Designing an antibody Fv against a putative thioredoxin

The target is a putative thioredoxin from Pseudomonadota: MKSVLYLIVSVLLLACADQQGAQPPSRLEELRGHWVVINYWAQWCKPCIEEIPELNALDRTYDQVTVLGVNFDGATGQELAQQQQQLGVAFATLEADPSEDLGIPRPVVLPTTLIVSPDGELTQTLVGPQTLESLALATRQTTGGNTE

The starting Fv, with each chain numbered sequentially: VH: EVQLVESGPALVKPTQTLTLTCSFSGFSLSTSVSVDSWIRQPPGKALEWLALILYISGDDYITYSSSLKTRLTISKDTSKSQVVLTMTNMDPVDTATYYCARFDTGDHPGVFSEALWGRGTLVTVSS VL: QPVLTQPPSASGTPGQRVTISCSGSSSNFGRLVVSWYQQVPGTAPKLLIYGNSNRASGVPDRFSGSKSATSASLAISGLQSEDEADYYCAAGYSSGGLIWVFGGGTKLTVL

A model of the two together, with the target as the first chain:
């Protein structure tokens, strides 16, 4: 009777933990320890297109920074791949919008760039096109020591 | 205090060009994102969006209602704190109350959490 | 231009809960961010709800918004006579740039 009770309680606790916390690990949870830069973009957004090379450079330059895209129009599959190729997007794209998990309303203005700390906290929301310099500063890869 | 005021003619004749000015005051300078927009409402009818200017990082992006695009021009003069709408070839069906509005991100970057509307100005298009 | 569809009218008695719906003509409705406006006759519209479900400053907590993949809803609990007004859903929408769309409006009558 005690052995059966321990098994039932253990299974229930594991099943409850698995069910309550058993959503597939989000891409953001997999990236704990990294700064994550989430960029909302669309193929019709000219300032988005202009900043994509800066985001590609950020993703390439700093090992502790990962850039992820969100397609504002919700393109998936081959349509998304076509848009990425046409716009030169070299960073991966989230298929699920992270705004709810980050506790913010979905951005409406493009481009919008979310800065997520290695602890998984949203530290900044940057609206408008960014540069490699501004992004490196926002992700603590540089200090602004050149501004003395 | 923050304020938007529409000004322009109350009466225009068919085929004339309407020019409306939105004057605003009490806004402090901000690096936030904002939208300045014109919306109209014919008597007893729904709100109809006409045009907007989206301000991002020192640049303006203009869009127009697709059905009225060829008749509309929106412009902004930041030195006068004014947004101007021009609508060509006015017709009696364009009789409406015309509103200017500002939508602002406030403390919530990326979304428009604040909206301020003028009181509106009735424009009657009649012979 | 995309169309946001609302019922043309709604009614309730004081103290009731009333829900006003908003749905889109586009398959991308789930990605829209919906705002709600109140317009008392003879006045300019006033923002009630932004970001699908956030109350604007000074709006009583008896007003609430919700959003699904296919529709948005404004709910008014504890209905009061001053809630008699027109209600509009609105959204920013992507089509070669940011455009703004209003629903057709719902006239709420308090009986």
């Amino acid at each position: 009777m005690k052995s059966v009770l321990y098994l039932i309680v253990s299974v229930l606790l594991l099943a409850c933990a698995d069910q309550q916390g058993a959503q597939p690990p989000s891409r953001l949870e997999e990236l704990r320890g990294h700064w994550v830069v989430i960029n909302y973009w669309a193929q019709w957004c000219k300032p988005c297109i202009e900043e994509i090379p800066e985001l590609n450079a950020l993703d390439r330059t700093y090992d502790q920074v990962t850039v992820l895209g969100v397609n504002f129009d919700g393109a998936t599959g081959q349509e998304l791949a076509q848009q990425q190729q046409q716009l030169g997007v070299a960073f991966a794209t989230l298929e699920a919008d992270p705004s709810e998990d980050l506790g913010i309303p979905r951005p409406v203005v493009l481009p919008t760039t979310l800065i997520v700390s290695p602890d998984g906290e949203l530290t900044q929301t940057l609206v408008g096109p960014q540069t490699l310099e501004s992004l490196a500063l926002a992700t603590r890869q540089t200090t602004g020591g050149n501004t003395e | 205090e923050v304020q938007l005021v529409e000004s322009g003619p109350a009466l225009v004749k068919p085929t004339q060009t309407l020019t409306l000015t939105c004057s605003f005051s009490g806004f402090s300078l901000s690096t936030s994102v904002s939208v300045d927009s014109w919306i109209r409402q014919p008597p007893g009818k729904a709100l109809e969006w006409l045009a907007l200017i989206l301000y991002i990082s020192g640049d303006d992006y203009i869009t127009y209602s697709s059905s009225l695009k060829t008749r509309l021009t929106i412009s902004k003069d930041t030195s006068k704190s004014q947004v101007v709408l021009t609508m060509t070839n006015m017709d009696p069906v364009d009789t409406a109350t015309y509103y200017c509005a500002r939508f602002d991100t406030g403390d919530h970057p990326g979304v428009f959490s604040e909206a301020l509307w003028g009181r509106g100005t009735l424009v009657t298009v009649s012979s | 231009q995309p169309v946001l569809t609302q019922p043309p009218s709604a009614s309730g008695t004081p103290g009731q809960r009333v829900t006003i719906s908003c749905s889109g003509s586009s398959s991308n409705f789930g990605r829209l961010v919906v705002s709600w406006y109140q317009q008392v006759p003879g006045t300019a519209p006033k923002l009630l709800i932004y970001g699908n479900s956030n109350r604007a400053s000074g709006v009583p907590d008896r007003f609430s918004g919700s959003k699904s993949a296919t529709s948005a809803s404004l709910a008014i609990s504890g209905l009061q006579s001053e809630d008699e007004a027109d209600y509009y859903c609105a959204a920013g929408y992507s089509s070669g740039g940011l455009i703004w769309v209003f629903g057709g409006g719902t006239k709420l009558t308090v009986l």

All structures here are predicted, and every binding outcome is computed from their interfaces rather than measured.

The first trial swaps heavy Ser57 to Pro and light Gly51 to Ser, and the pair is predicted to weaken binding. Heavy Ser57 grazes target Val127, Gly128 and Pro129, while proline keeps only a faint touch on Val127. Light position 51 just reaches target Pro105 either way. These small differences do not show which swap is responsible.

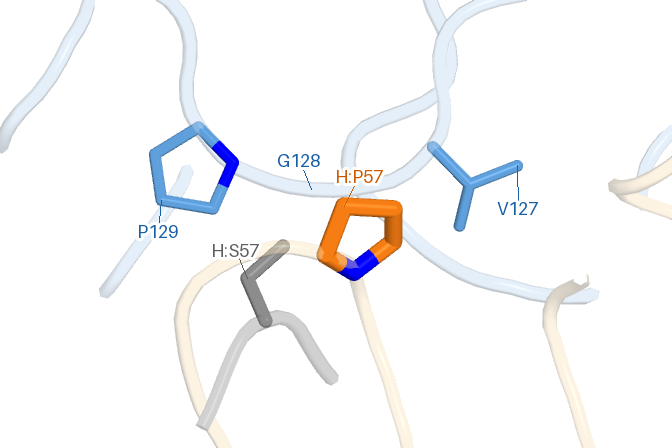
Heavy Ser57 to Pro, with the old side chain in gray, the new one in orange, and target Val127, Gly128 and Pro129 in blue. In every panel, a dashed line is a polar contact in that particular model; the text goes by what most predictions agree on, which may be fewer bonds.

Swapping light Gly97 to Leu is computed to be unfavorable. The glycine, in CDR-L3, brushes target Trp44, and leucine finds no lasting contact at all. The loop may be giving up glycine's backbone freedom for nothing in return.

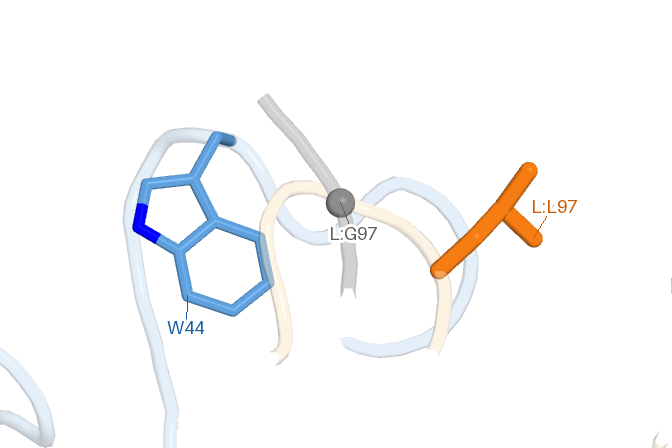
Light Gly97 to Leu, shown with target Trp44.

With heavy Ser57 to Asn and heavy Gly110 to Arg, predicted affinity falls sharply. Heavy Ser57 only skims the target, but Gly110 in CDR-H3 forms backbone-to-backbone hydrogen bonds with target Val108 and Val109. The variant cannot be placed reliably on the target. Such a close backbone approach plausibly leaves no room for arginine, though the swaps are not tested separately.

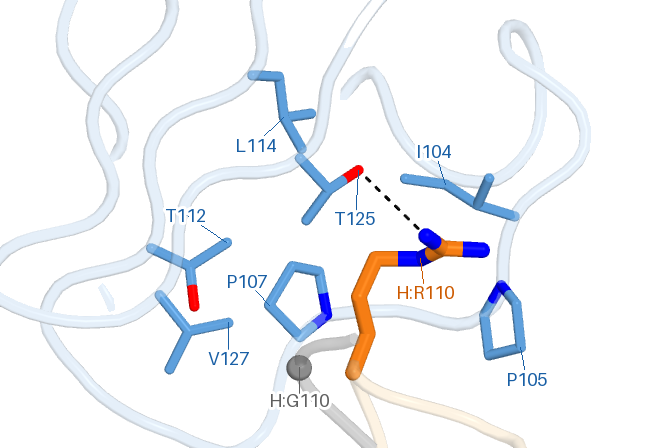
Heavy Gly110 to Arg, with target residues including Pro105, Pro107, Thr112 and Val127.

Light Arg31 to Phe gives a design that is predicted to bind worse. This CDR-L1 arginine rests against target Gly74, and its backbone hydrogen-bonds to target Arg106, with the two positive charges close together. Phenylalanine removes that apparent repulsion, keeps those contacts and adds packing against Arg106. The contacts therefore do not explain the loss.

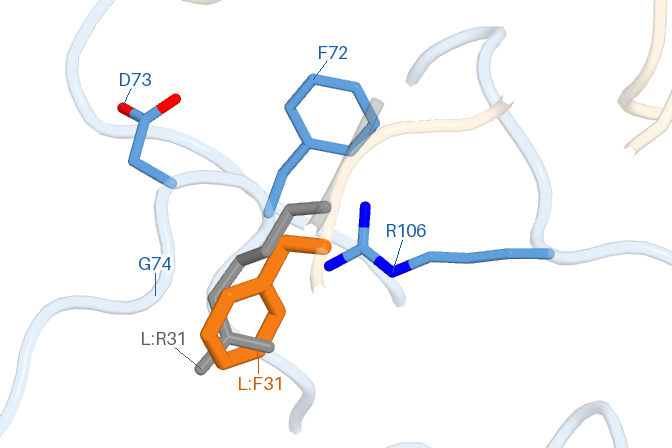
Light Arg31 to Phe beside target Phe72, Asp73, Gly74 and Arg106.

The next trial, light Leu98 to Ile, leaves predicted affinity about the same. Leucine, in CDR-L3, lightly touches target Trp44 and Val108, whereas isoleucine settles against Trp44 and Phe72. However, light Ser94 loses its own packing on Trp44, so gain and loss may cancel. The swap is not kept.

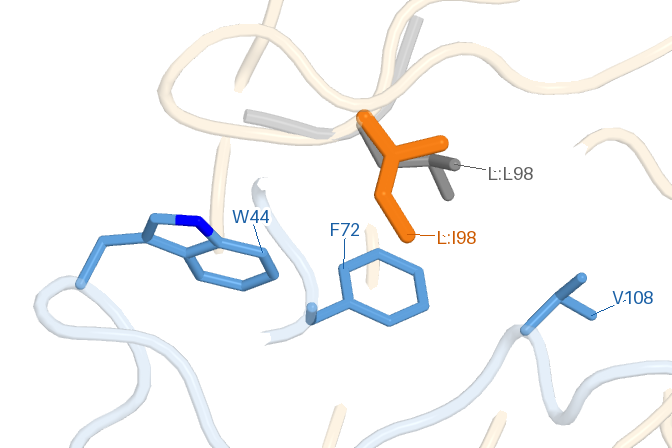
Light Leu98 to Ile near target Trp44, Phe72 and Val108, with the old binder laid onto the new pose.

Light Gly97 to Phe is predicted to destabilize the complex. Glycine makes glancing contact with target Trp44, and the much larger ring manages no more than a graze of Trp44 and Pro47. Together with the leucine result, this suggests that the position offers little surface for a bulky hydrophobic side chain to cover.

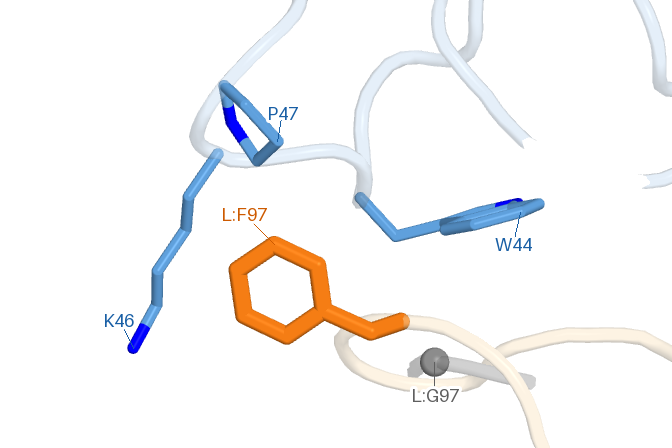
Light Gly97 to Phe with target Trp44, Lys46 and Pro47.

Combining heavy Gly110 to Leu with light Ser94 to Ile is computed to be strongly unfavorable. Beforehand, the glycine pairs with the target backbone at Val108 and Val109, while the CDR-L3 serine hydrogen-bonds to target Trp44 and Asp73 and lies against Trp44 and Phe72. Afterward, no dependable binding arrangement emerges. Crowding at the glycine site, loss of the serine hydroxyl, or both could be responsible.

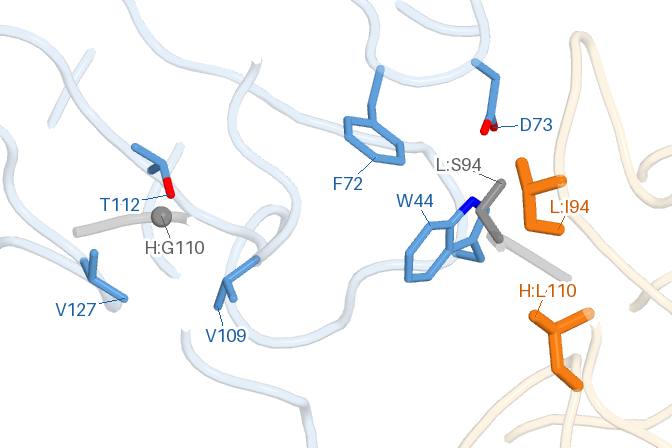
Light Ser94 to Ile and heavy Gly110 to Leu, with target Trp44, Phe72, Asp73, Val109, Thr112 and Val127.

Predicted affinity falls with light Ser94 to Arg. Arginine still leans on target Trp44, but it loses serine's hydrogen bonds to Trp44 and Asp73 and the packing against Phe72. Although Asp73 offers an opposite charge, no salt bridge appears, perhaps because arginine is too long to use a partner so near.

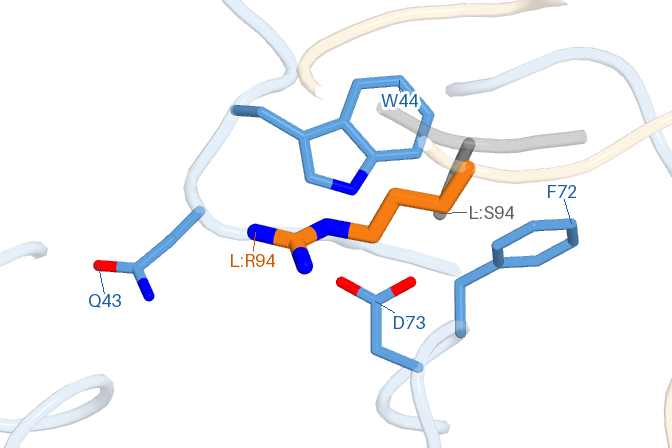
Light Ser94 to Arg among target Gln43, Trp44, Phe72 and Asp73.

Two CDR-H3 swaps, heavy Val111 to Leu and heavy Phe112 to Ile, are together predicted to weaken binding greatly. The valine sits against target Pro105 and the phenylalanine against target Val109, but the variant's position on the target is too uncertain to assign contacts. Both replacements remain hydrophobic, so shape probably matters at one or both sites.

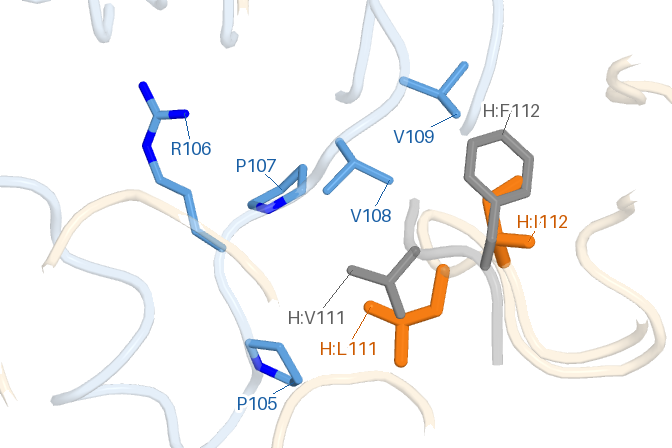
Heavy Val111 to Leu and heavy Phe112 to Ile along the target stretch from Pro105 to Val109.

Light Asn54 to Tyr is predicted to strengthen binding. The CDR-L2 asparagine hardly reaches target Pro105, whereas tyrosine packs against it. An aromatic face often pairs well with a proline ring, which likely accounts for the gain. This variant replaces the starting Fv as the best design so far.

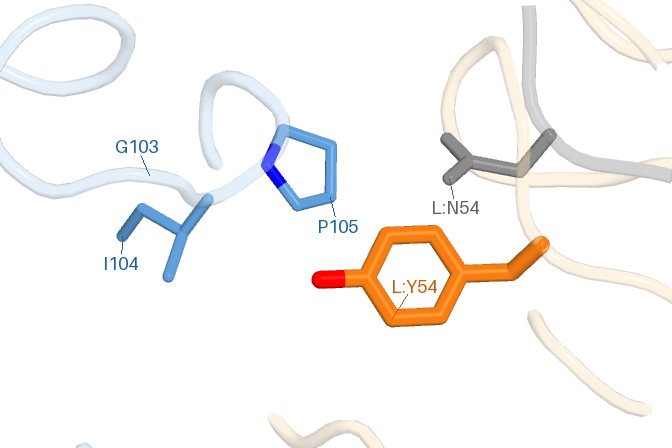
Light Asn54 to Tyr beside target Gly103, Ile104 and Pro105.

On that background, heavy Ile56 to Val is computed to be roughly neutral. The CDR-H2 isoleucine contacts target Pro47 and Leu110, while valine meets target Val127 instead. Elsewhere, heavy His108 gains packing on target Pro105, and the light Arg31 backbone gains a hydrogen bond to target Arg106. The contacts seem to rearrange without net benefit, and Ile56 stays.

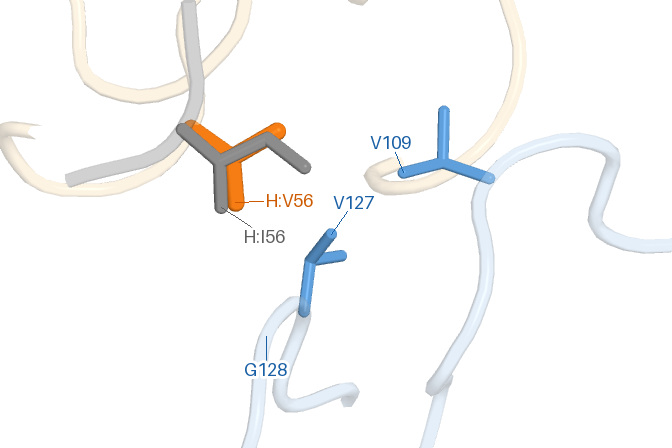
Heavy Ile56 to Val near target Val109, Val127 and Gly128, with the old binder laid onto the new pose.

A design with light Gly51 to Glu is predicted to bind far worse. The CDR-L2 glycine lies just within reach of target Pro105, and with glutamate there is no trustworthy placement of the Fv. A likely reason is limited room beside the target loop, with the possible added cost of burying a charge near proline.

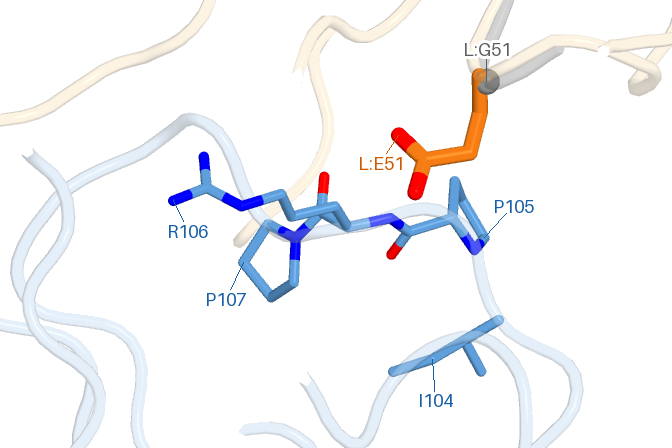
Light Gly51 to Glu near target Ile104, Pro105, Arg106 and Pro107, with the variant laid onto the earlier design's pose.

Light Ser94 to Val is computed to be unfavorable. In the best design so far, serine nestles against target Phe72 and Asp73 and hydrogen-bonds to the Phe72 backbone. Valine keeps the packing and extends it to target Trp44, but its side chain cannot form a hydrogen bond. Extra nonpolar contact apparently does not repay that loss.

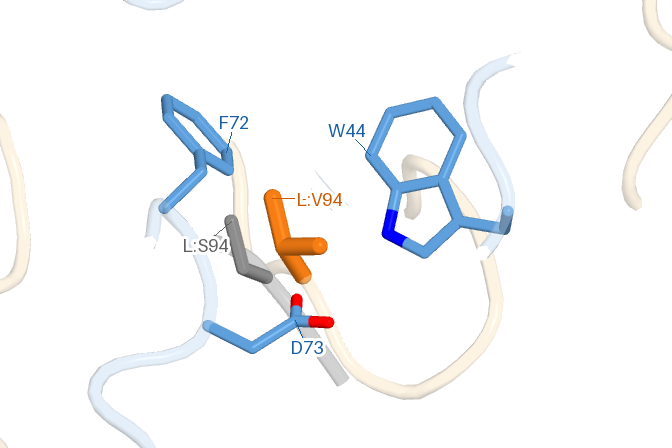
Light Ser94 to Val with target Trp44, Phe72 and Asp73.

With light Ser94 to Asn, predicted affinity rises. Asparagine packs against target Trp44 and Phe72, and trades serine's hydrogen bond to the Phe72 backbone for one to the backbone of target Val108. Heavy Leu54 also gains contact with target Val109, while light Val33 loses its packing on Val108. Set beside arginine and valine, this suggests that the site suits a compact side chain able to hydrogen-bond. Light Asn94 joins Tyr54 in the best design so far.

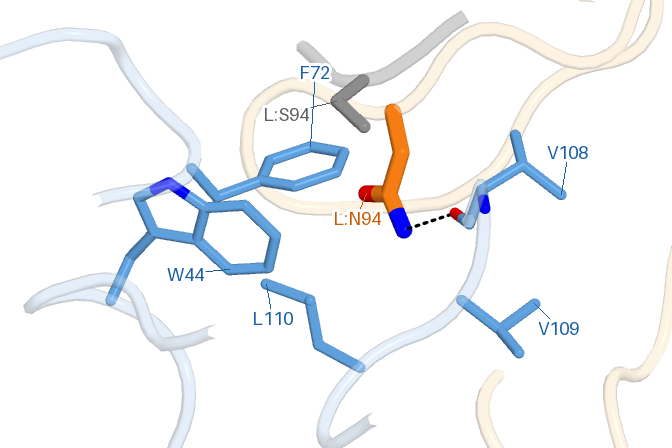
Light Ser94 to Asn near target Trp44, Phe72, Val108, Val109 and Leu110, with the old binder laid onto the new pose.

Pairing light Gly51 to Ile with light Tyr54 to Phe is predicted to destabilize the complex severely. Isoleucine presses on target Pro105, which glycine only brushes, but phenylalanine loses tyrosine's steady contact with that proline. Also lost are heavy Leu54's packing on target Val109, light Val33's packing on target Arg106, and a hydrogen bond from light Arg31 to the target Asp73 backbone. Bulk at position 51 may push the aromatic ring away, although the missing hydroxyl could matter too.

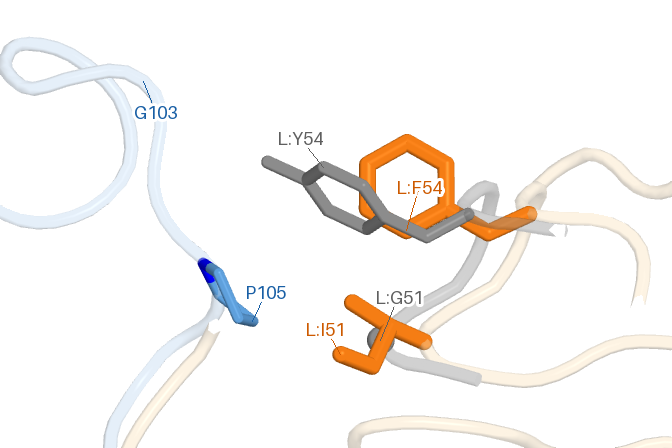
Light Tyr54 to Phe and light Gly51 to Ile beside target Gly103 and Pro105.

Light Gly92 to Ala and light Gly96 to Arg, both in CDR-L3, are together predicted to stabilize the complex. The glycines make only marginal contact with target Val108 and Trp44, respectively. Alanine now fits against Val108 and arginine against Trp44. A methyl group can fill a small hydrophobic gap, and arginine often lies favorably along aromatic rings, but neither swap can be credited alone. Both carry forward.

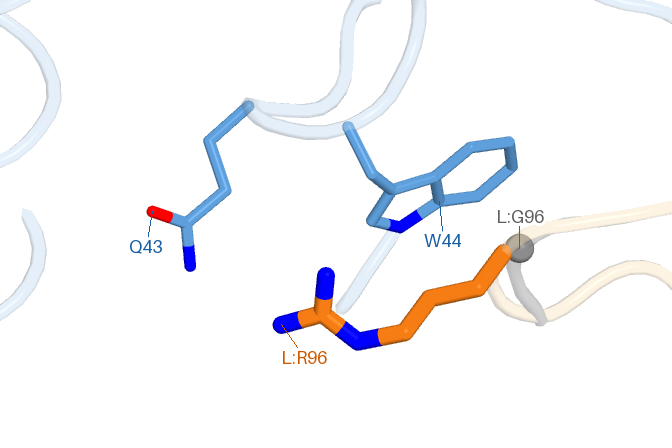
Light Gly96 to Arg with target Gln43 and Trp44.

Heavy Val111 to Arg with light Ser95 to Pro is predicted to weaken binding. Arginine retains valine's packing on target Pro105, while proline gives up serine's slight touch on target Trp44. Heavy Pro109 gains contact with target Val127, and light Arg31 with target Asp73. Against that, heavy Gly110 loses its backbone hydrogen bond with target Val108, light Val33 its packing on target Arg106, and light Asn94 its packing on Trp44. Either swap may disturb its loop neighbors, and neither is kept.

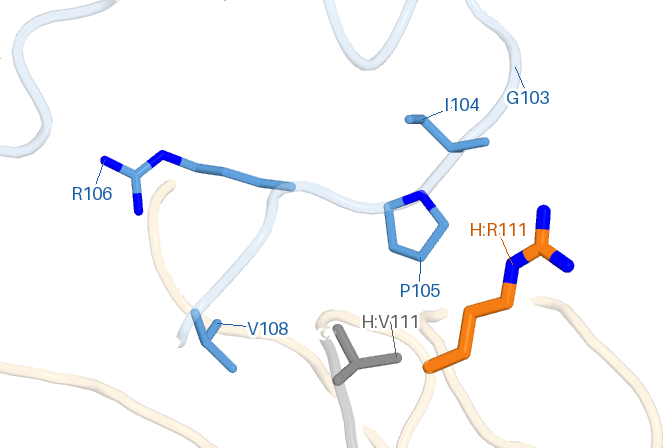
Heavy Val111 to Arg among target Gly103, Ile104, Pro105, Arg106 and Val108.

The best design overall keeps the starting heavy chain and carries four light swaps: Asn54 to Tyr, Gly92 to Ala, Ser94 to Asn and Gly96 to Arg. It is predicted to bind far better than the start, and its interface is modelled with confidence.

Its sequence is: VH: EVQLVESGPALVKPTQTLTLTCSFSGFSLSTSVSVDSWIRQPPGKALEWLALILYISGDDYITYSSSLKTRLTISKDTSKSQVVLTMTNMDPVDTATYYCARFDTGDHPGVFSEALWGRGTLVTVSS VL: QPVLTQPPSASGTPGQRVTISCSGSSSNFGRLVVSWYQQVPGTAPKLLIYGNSYRASGVPDRFSGSKSATSASLAISGLQSEDEADYYCAAAYNSRGLIWVFGGGTKLTVL

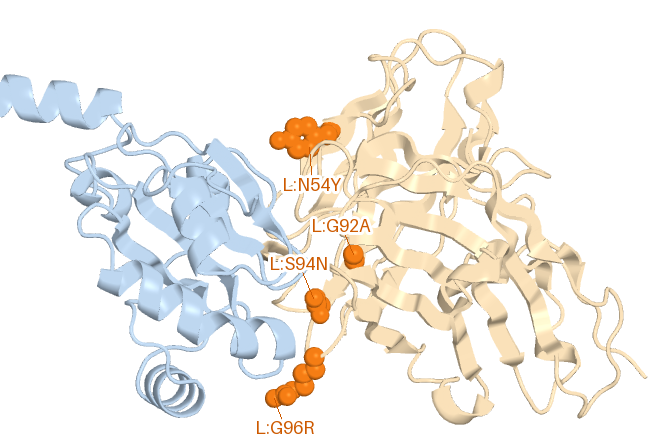
The whole final complex, with the target in pale blue, the binder in pale orange, and side chains that differ from the start as orange spheres.

Against this target, the predictions favor a close fit along the loop from Pro105 to Val109. Heavy Gly110 bonds to its backbone at Val108, heavy Val111 covers Pro105, and heavy Phe112 covers Val108 and Val109. The light chain adds an aromatic Tyr54 against Pro105, a small Ala92 against Val108, and Arg31 and Val33 against Arg106. Further packing comes from heavy Val33, Ile56, Tyr61 and Pro109, on target Val127, Val109, Pro47 and Thr125, respectively.

At the target's aromatic patch of Trp44 and Phe72, the predictions favor a compact hydrogen-bonding side chain at light position 94, with asparagine the best of those tried. Light Arg96 against Trp44 is also favored, at least alongside Ala92.

The predictions argue against bulky hydrophobic replacements for light Gly97, glutamate at light Gly51, arginine or valine at light position 94, and phenylalanine at light Arg31. Every variant that alters light Gly51 or heavy Gly110, Val111 or Phe112 is predicted to bind worse, although mostly in paired swaps. The favored approach is to preserve those residues and build on light-chain positions where a well-matched side chain can turn a faint touch into firm packing.